A tyrosine stands on a loop beside a largely hydrophobic sheet of ThiS, a thiamine biosynthesis protein from Polyangiaceae and the target for this nanobody. All structures here are predictions, and every verdict on binding is inferred from them without any measurement.

Target sequence: MVVIELYGVARLRAGHDHVEVEASSLGEAIQALGARCPALSPHVVEGPRLSPSYLVAVNGRHLTADPDTPLAEGDVVVLLSADAGG

Starting nanobody: QVQLVESGGGLVQAGGSLKVSCAASGRSLSDYAVAWFRQAPGKEREFVSGIDRGGDPDYADSVKGRFTISRDNTKNTVSLQMDSLKPEDTAVYYCAAFLVVLPGGRPKLESSYWGQGTQVTVSS

The predicted pose of the binder on its target:
Amino acid sequence: MVVIELYGVARLRAGHDHVEVEASSLGEAIQALGARCPALSPHVVEGPRLSPSYLVAVNGRHLTADPDTPLAEGDVVVLLSADAGG
Amino acid sequence: QVQLVESGGGLVQAGGSLKVSCAASGRSLSDYAVAWFRQAPGKEREFVSGIDRGGDPDYADSVKGRFTISRDNTKNTVSLQMDSLKPEDTAVYYCAAFLVVLPGGRPKLESSYWGQGTQVTVSS
Repeated sequence: MVVIELYGVARLRAGHDHVEVEASSLGEAIQALGARCPALSPHVVEGPRLSPSYLVAVNGRHLTADPDTPLAEGDVVVLLSADAGG
Repeated sequence: QVQLVESGGGLVQAGGSLKVSCAASGRSLSDYAVAWFRQAPGKEREFVSGIDRGGDPDYADSVKGRFTISRDNTKNTVSLQMDSLKPEDTAVYYCAAFLVVLPGGRPKLESSYWGQGTQVTVSS
């Protein structure tokens, strides 16, 4: 399982602080997130792709929006956005 | 708390180059992931490029091969070198700093900070 941590607009629309999905790539994780939380489409996710306003930090380090980014069991994906605030 | 100030924007002809910089005060950027976003009039703010704490960069598809992000922790800055500029690159460029912490080894976003932006205008 991969954990996706949600903040700001994404958290509010999903109704959850995080979602656990099975995925071996960021694109699979994003697609599974959209399936689990349909309210995130299309403004946060669309299929395997993040909206242009979003990127992730994988395991608190690797910044990426590339859907081909590999993920492993137990990875944590922090969803970052252009939301204002601190 | 971190204060971010962008600089280096301006007017440049298509095909030209420009370097924008994000300078931080209050705290070191060395603990932050930093990203550039841009917003053209009437459009949503969009991701351009980011660089993690370890210096690993990422780029939006629209700027790959043309833009290069770098960080200089001794000057507490992050810069975006923009080459082969196109009119569609015209926007206000914002830097953002994201503090991702690992309480108990699990990553969480603790805080985010934004600069006020620097205008980049690319004329044909």

Numbering runs sequentially along each chain, with no antibody scheme. Mutations are always in the binder, and each step starts from the running best.

At the outset, the binder's CDR3 lies across target Tyr7, Val76 and Leu80, while CDR2 meets target Arg61. Framework Phe37 and Phe47 rest on target Leu55, and the binder's Arg45 and Phe47 hydrogen-bond to target Ser53 and Pro52, respectively.

What does p.Ile51Val/p.Asp58Ser/p.Leu109Glu do? In CDR2, Ile51 grazes target Leu63, while Asp58 rests on target Thr64 and hydrogen-bonds to the Ala65 backbone. In CDR3, Leu109 lies against target Tyr7 and Leu80, with a backbone hydrogen bond to Tyr7. Predicted affinity decreases sharply, and no reliable pose emerges. Placing a charge on a hydrophobic patch is a plausible cause, though the other mutations may contribute.

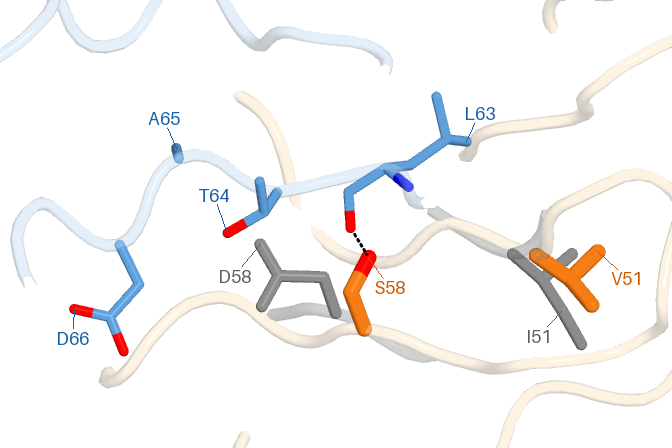
Positions of p.Ile51Val/p.Asp58Ser near target Leu63, Thr64 and Ala65, with old side chains gray, new ones orange and target residues blue. Here and below, any dashes link polar atoms that lie close in one sampled model; the discussion ignores those that don't recur across predictions.

How does p.Ser112Tyr fare, at a CDR3 position with no steady target contact? It is predicted to diminish binding. The tyrosine finds no partner either, and the binder's Arg53 now sits near the like charge of target Arg61. That repulsion may matter, but the link to the mutation is unclear.

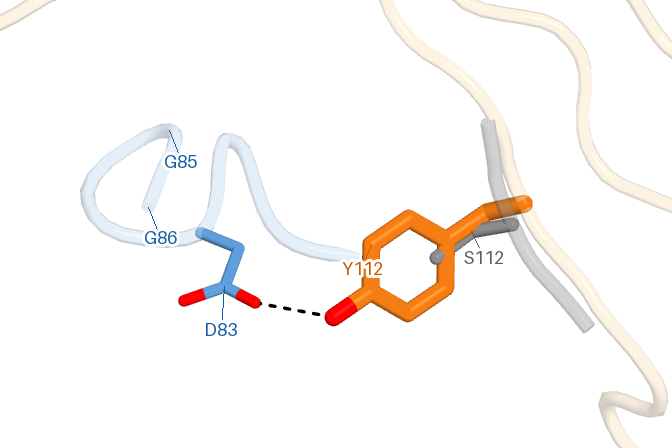
The site of p.Ser112Tyr, with target Asp83, Gly85 and Gly86.

What follows from p.Asp52Lys/p.Arg106Gln/p.Glu110Asp? Asp52 lies against target Arg61, Arg106 in CDR3 forms a salt bridge with target Glu5, and Glu110 has no lasting contact. The set is predicted to diminish binding greatly, leaving the pose uncertain. It puts a positive charge by Arg61 and removes the one facing Glu5, and either could be costly.

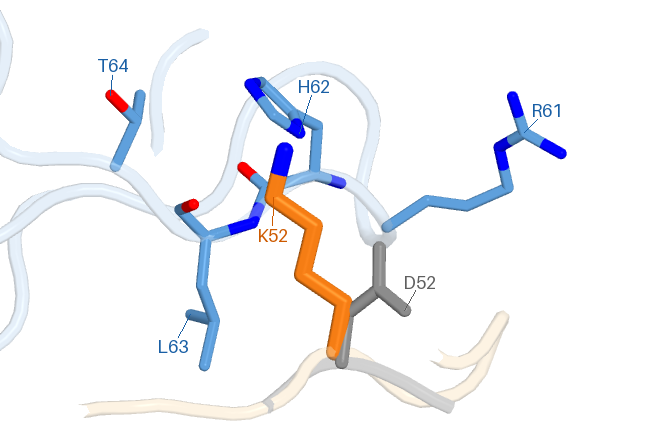
A view of p.Asp52Lys laid onto the earlier pose, near target Arg61 and Leu63.

Where does p.Lys108Val/p.Leu109Phe/p.Ser111Met lead? Lys108 brushes target Tyr7 and Val78, Leu109 sits on target Tyr7 and Leu80, and Ser111 has no steady partner. Predicted affinity decreases steeply, with no dependable pose. A rigid ring may fit poorly where leucine sits, although this step cannot separate the mutations.

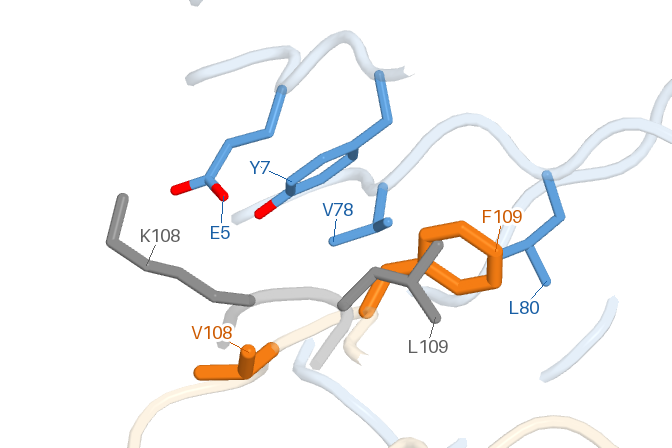
The sites of p.Lys108Val/p.Leu109Phe, with target Tyr7, Val78 and Leu80.

What about p.Leu109Val alone, which shortens the side chain touching target Tyr7 and Leu80? Predicted affinity decreases greatly, and the binder has no convincing placement. Hydrophobicity alone is evidently insufficient: valine branches close to the backbone and probably lacks leucine's reach.

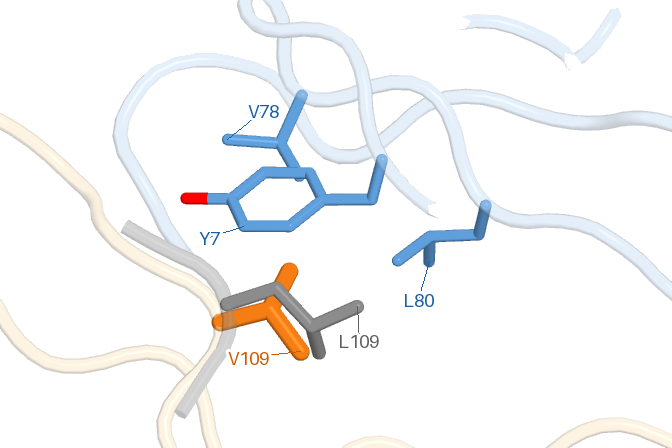
The site of p.Leu109Val, beside target Tyr7, Val78 and Leu80.

How does p.Val34Ile/p.Arg106Trp/p.Lys108Val play out? Val34 in CDR1 skims target Leu63, Arg106 pairs with target Glu5, and Lys108 lightly meets target Tyr7 and Val78. The combination is predicted to diminish binding severely, and no trustworthy pose results. Removing two positive charges near Glu5 may be responsible, as may tryptophan's bulk.

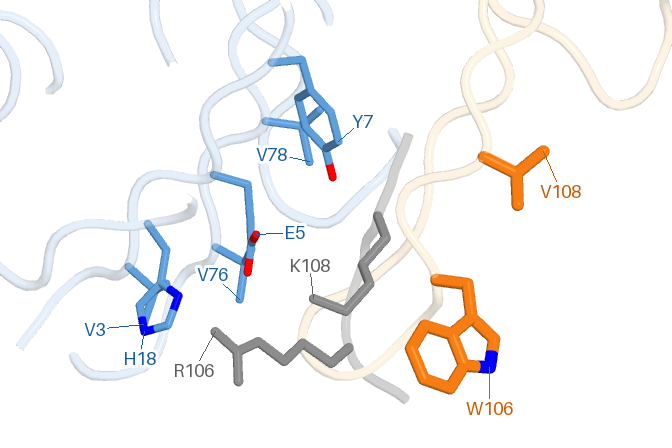
A view of p.Arg106Trp/p.Lys108Val laid onto the earlier pose, near target Glu5, Tyr7 and Val78.

What happens with p.Leu109Tyr, which sets an aromatic ring where leucine meets target Tyr7 and Leu80? Predicted affinity decreases sharply, without a reliable pose. Since both a smaller and a larger residue fare badly as single mutations, this spot appears to select for shape.

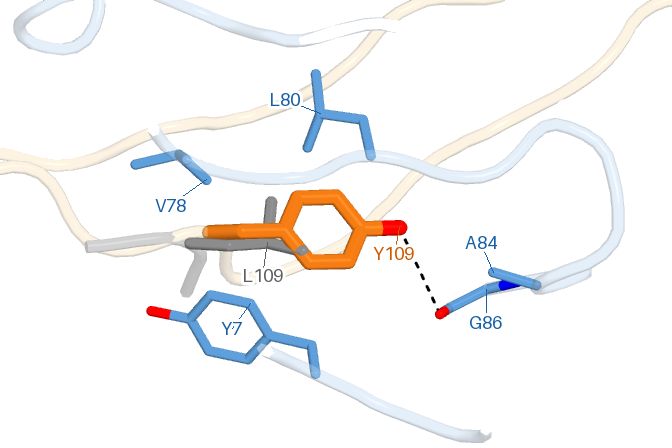
The site of p.Leu109Tyr, with target Tyr7, Leu80 and Ala84.

What comes of p.Val100Ile, at a CDR3 residue resting on target Gly60? It is predicted to boost binding and becomes the running best. Isoleucine keeps the same contact. Its extra carbon may fill the space over the glycine more fully, though no new partner confirms this.

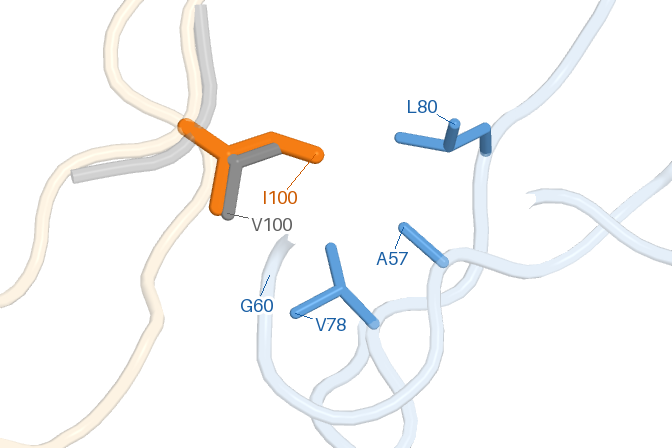
The site of p.Val100Ile, among target Ala57, Gly60, Val78 and Leu80.

How does p.Asp58Ser/p.Arg106Lys/p.Pro107Leu compare? In the running best, Asp58 touches target Leu63 and Thr64 and bonds to the Ala65 backbone. Arg106 now only grazes target Val3 and Val76, while Pro107 covers target Asn59, Gly60 and Val76. Predicted affinity decreases. Ser58 bonds to the target's Leu63 backbone instead, Lys106 has no steady contact, and Leu107 keeps proline's partners. Thinner packing at 58 and 106 may explain the result.

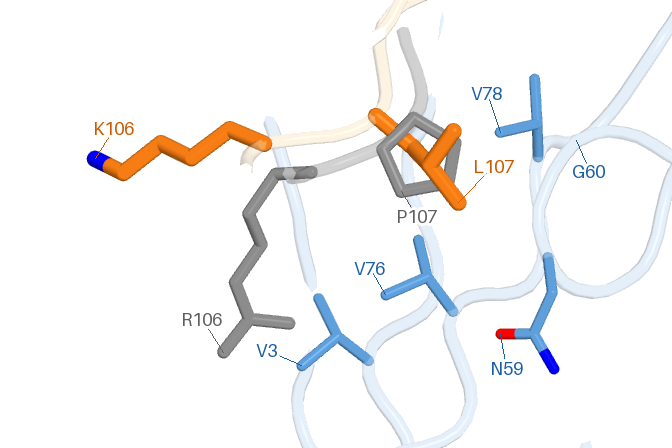
The sites of p.Arg106Lys/p.Pro107Leu, with target Val3, Asn59, Gly60 and Val76.

What is the effect of p.Val34Asn/p.Ile51Val/p.Asp52Gln/p.Arg53Phe? Val34 and Ile51 skim target Leu63, Asp52 rests on target Arg61, and Arg53 has no steady partner. Predicted affinity is essentially unchanged, so the running best stays. Gln52 bonds to the target backbone at Gly60 and Arg61 and reaches Leu63, while the other mutated positions remain peripheral. Elsewhere, the binder's Phe47 and Pro107 gain contacts as Asp58 and Ile100 lose some, so the changes may cancel.

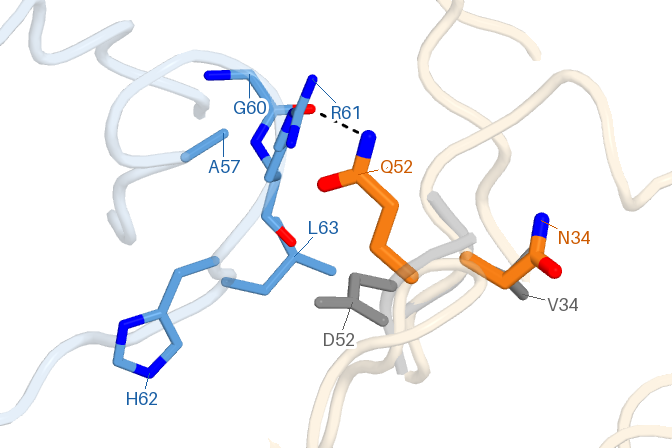
The sites of p.Val34Asn/p.Asp52Gln, near target Gly60, Arg61 and Leu63.

What does p.Ala33Pro/p.Gly54Asp/p.Asp58Ala/p.Leu109Pro bring? Ala33 touches target Leu63, Gly54 brushes target Arg61, Asp58 meets target Leu63 through Ala65, and Leu109 holds target Tyr7 and Leu80. These mutations are predicted to diminish binding. Pro33 keeps its contact and Asp54 forms a salt bridge with Arg61, but Ala58 only grazes the target. Pro109 sits on target Tyr7 and Val78, losing Leu80 and the backbone hydrogen bond. Proline has no amide hydrogen to donate, and this loss may outweigh the new bridge.

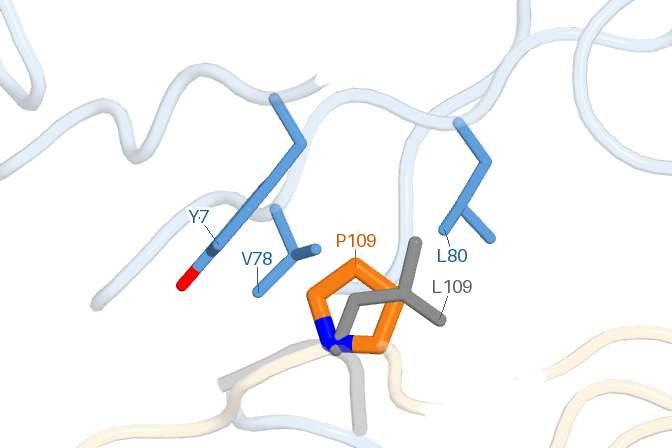
The site of p.Leu109Pro, with target Tyr7, Val78 and Leu80.

How does the design respond to p.Val34Arg/p.Asp52Glu/p.Phe98Ser? Val34 grazes target Leu63, Asp52 meets target Arg61, and Phe98 in CDR3 lies on target Leu80. Predicted affinity decreases greatly, and the binder adopts a different pose. Glu52 now bonds to the target's Val9 backbone and Ser98 to that of Gly8, while Arg34 has no steady contact. Losing the phenyl ring may free the binder to move, and the new bonds apparently do not compensate.

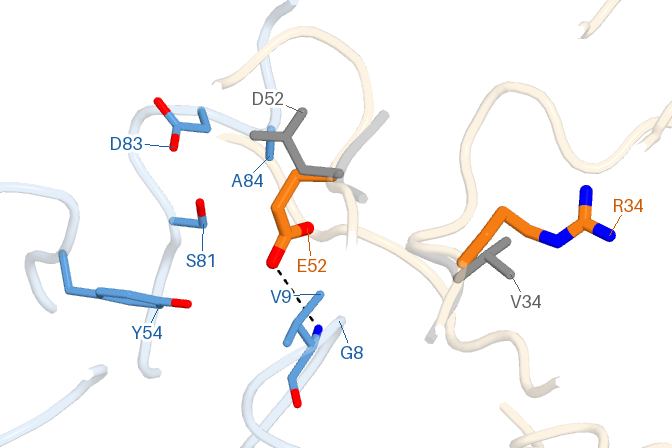
A view of p.Val34Arg/p.Asp52Glu with the earlier binder laid onto the variant's pose, near target Val9, Ser81 and Asp83.

What results from p.Ile51Phe/p.Phe98Leu/p.Leu109Asp? Ile51 skims target Leu63, Phe98 and Leu109 share target Leu80, and Leu109 also holds target Tyr7. The trio is predicted to diminish binding drastically, with no credible pose. Both of these Leu80 partners change at once, one to a charged residue, which probably disrupts the hydrophobic contact.

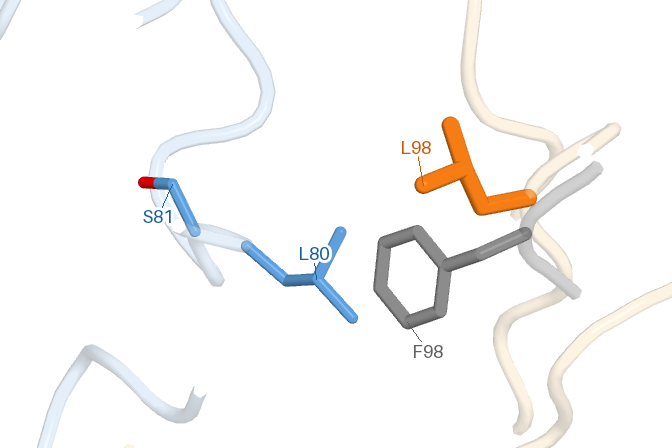
A view of p.Phe98Leu laid onto the earlier pose, beside target Leu80 and Ser81.

How does p.Ala33Ser/p.Asp58Ala/p.Gly104Asp/p.Pro107Trp turn out? Ala33 and Asp58 touch target Leu63, with Asp58 also reaching Thr64 and Ala65. Gly104 has no steady partner, and Pro107 covers target Asn59, Gly60 and Val76. Predicted affinity increases greatly, making this the running best.

Trp107 keeps proline's partners and adds a hydrogen bond to the target's Asn59 backbone. Ser33 and Ala58 both touch Leu63, while Asp104 stays unengaged. The binder's Arg53 now bonds to the target's Gly60 backbone, Ile100 reaches target Leu80, and Arg106 lies against target Glu5. Tryptophan, offering both a broad surface and a hydrogen-bond donor, is a likely contributor, but its share is not isolated.

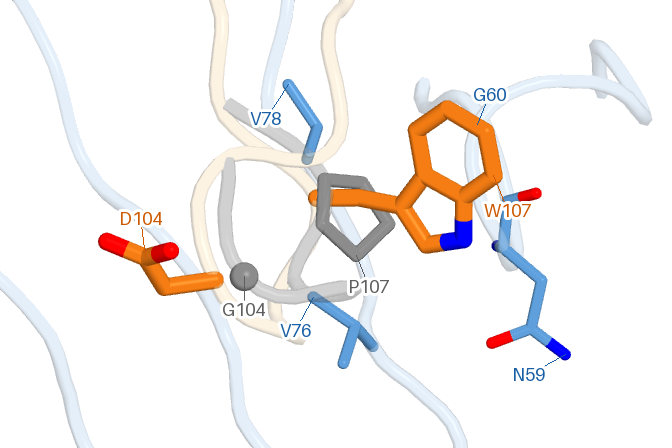
The sites of p.Gly104Asp/p.Pro107Trp, with target Asn59, Gly60 and Val76.

What changes with p.Arg53Leu/p.Trp107Phe/p.Leu109Met/p.Ser112Ala? Arg53 and Trp107 bond to the target backbone at Gly60 and Asn59, respectively. Leu109 holds target Tyr7 and Leu80, and Ser112 brushes target Gly86. Predicted affinity decreases. Met109 preserves leucine's contacts and Phe107 preserves the packing, but Leu53 only grazes target Arg61 and Ala112 loses touch. Both hydrogen bonds around Asn59 and Gly60 disappear, suggesting that this turn favors polar partners as well as bulk.

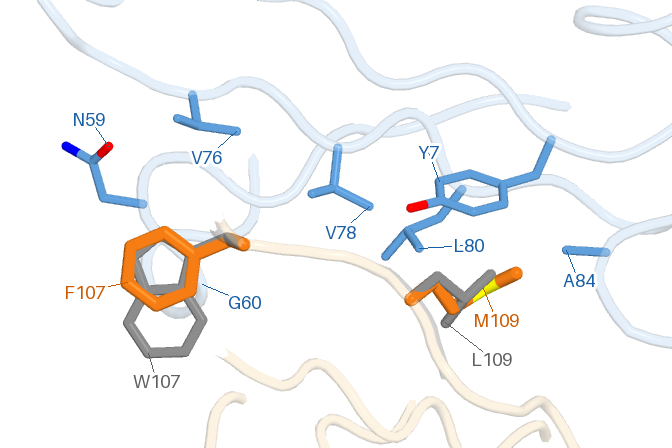
The sites of p.Trp107Phe/p.Leu109Met, with target Tyr7, Asn59, Gly60 and Leu80.

What should we expect of p.Gly54Arg/p.Leu109Trp/p.Ser112Thr? Gly54 lightly touches target Arg61, Leu109 rests on target Tyr7 and Leu80, and Ser112 skims target Gly86. The set is predicted to diminish binding strongly. Trp109 keeps leucine's contacts and adds target Ala84, while Thr112 has no steady partner. Arg54 presses against the like charge of Arg61, the binder's Asp52 loses a salt bridge to that residue, and Arg106 loses packing on target Glu5 and Val76. Repulsion is a likely cause, perhaps compounded by bulk at 109.

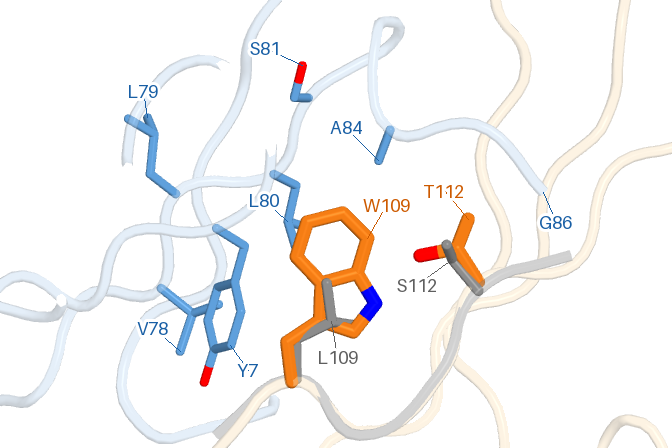
The sites of p.Leu109Trp/p.Ser112Thr, with target Tyr7, Leu80, Ala84 and Gly86.

Where does p.Gly50Leu/p.Gly54Asp/p.Phe98Leu/p.Arg106Glu take the design? Gly50 and Gly54 brush target Leu63 and Arg61, respectively, Phe98 sits on target Leu80, and Arg106 touches target Val76 and pairs with Glu5. Predicted affinity decreases steeply, and the pose is unresolved. Glutamate facing Glu5, crowding at 50 and the missing ring at 98 could each contribute.

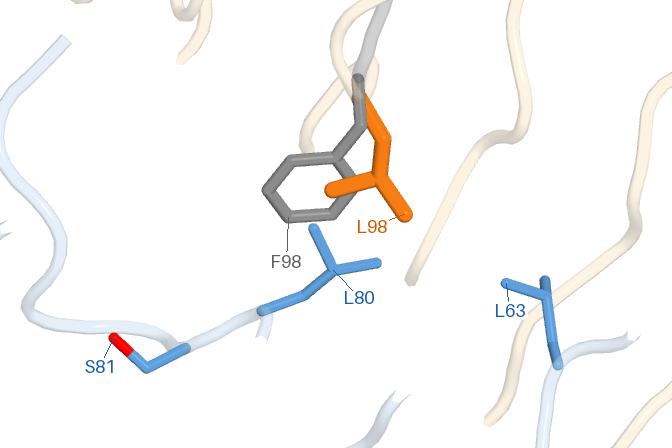
A view of p.Phe98Leu laid onto the earlier pose, with target Leu63, Leu80 and Ser81.

What does p.Tyr32Phe/p.Gly54Asp/p.Ser112Asp yield? Tyr32 in CDR1 has no steady contact, Gly54 grazes target Arg61, and Ser112 grazes target Gly86. The combination is predicted to boost binding and becomes the running best.

Asp54 forms a salt bridge with Arg61, Asp112 bonds to the target's Gly85 backbone, and Phe32 remains unengaged. The binder's Leu109 and Trp114 add contacts with target Ala84 and Ser81, respectively. In exchange, Asp52 loses its bridge, Arg53 its hydrogen bond and Phe37 its contact with target Ala82. Since one bridge replaces another, a firmer hold on the target's tail may account for the gain.

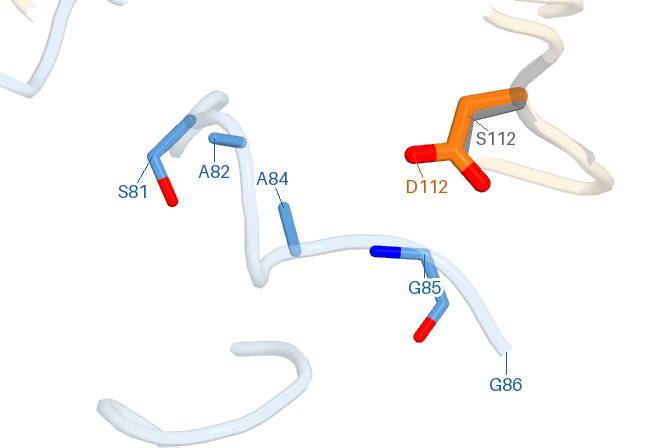
The site of p.Ser112Asp, beside target Ala84, Gly85 and Gly86.

What does p.Phe98Leu do by itself, replacing the ring that lies on target Leu80? Predicted affinity decreases sharply, and no reliable pose remains. This isolates position 98 and agrees with the earlier sets carrying leucine or serine there. The broad aromatic face probably fills space or supports CDR3 in a way smaller residues cannot.

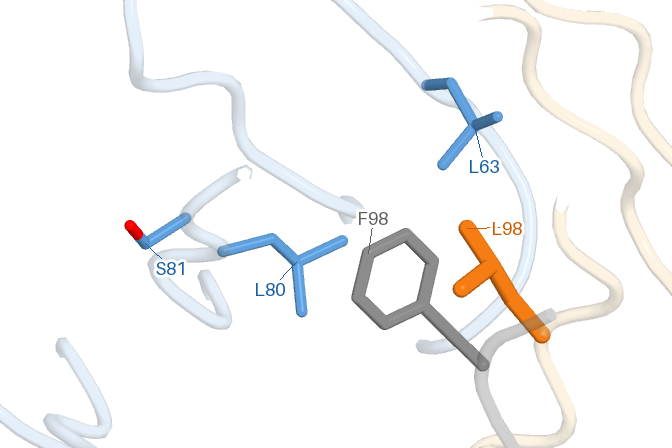
The site of p.Phe98Leu, near target Leu63, Leu80 and Ser81.

The best design overall carries p.Tyr32Phe/p.Ala33Ser/p.Gly54Asp/p.Asp58Ala/p.Val100Ile/p.Gly104Asp/p.Pro107Trp/p.Ser112Asp. Its predicted affinity is far above the starting nanobody's, and its modelled interface is confident.

Final nanobody: QVQLVESGGGLVQAGGSLKVSCAASGRSLSDFSVAWFRQAPGKEREFVSGIDRDGDPAYADSVKGRFTISRDNTKNTVSLQMDSLKPEDTAVYYCAAFLIVLPDGRWKLESDYWGQGTQVTVSS

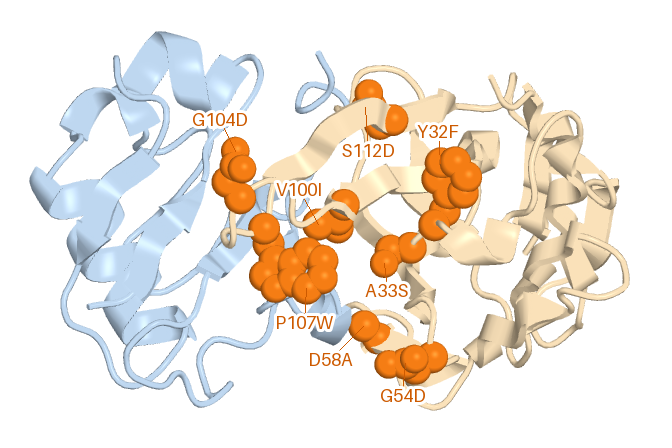
The whole final complex, with the target pale blue, the binder pale orange and side chains that differ from the start as orange spheres.

The predictions favor a closely fitted hydrophobic center over target Tyr7 and Leu80. The binder supplies it through Phe98, Ile100 and Leu109, the last also making a backbone hydrogen bond to Tyr7. Its framework phenylalanines on target Leu55 remain throughout, though no mutation tests them.

Around that center, the favored binder has complementary polar groups: Arg106 facing target Glu5, an aspartate at 54 facing target Arg61, Trp107 packing on and bonding to target Asn59, and Asp112 bonding to the target's tail. Small residues at 33 and 58 suffice against target Leu63. These preferences rest on combined mutations and are less certain.

The predictions argue against shrinking Phe98, replacing Leu109, removing the arginine opposite Glu5 or adding positive charge beside Arg61.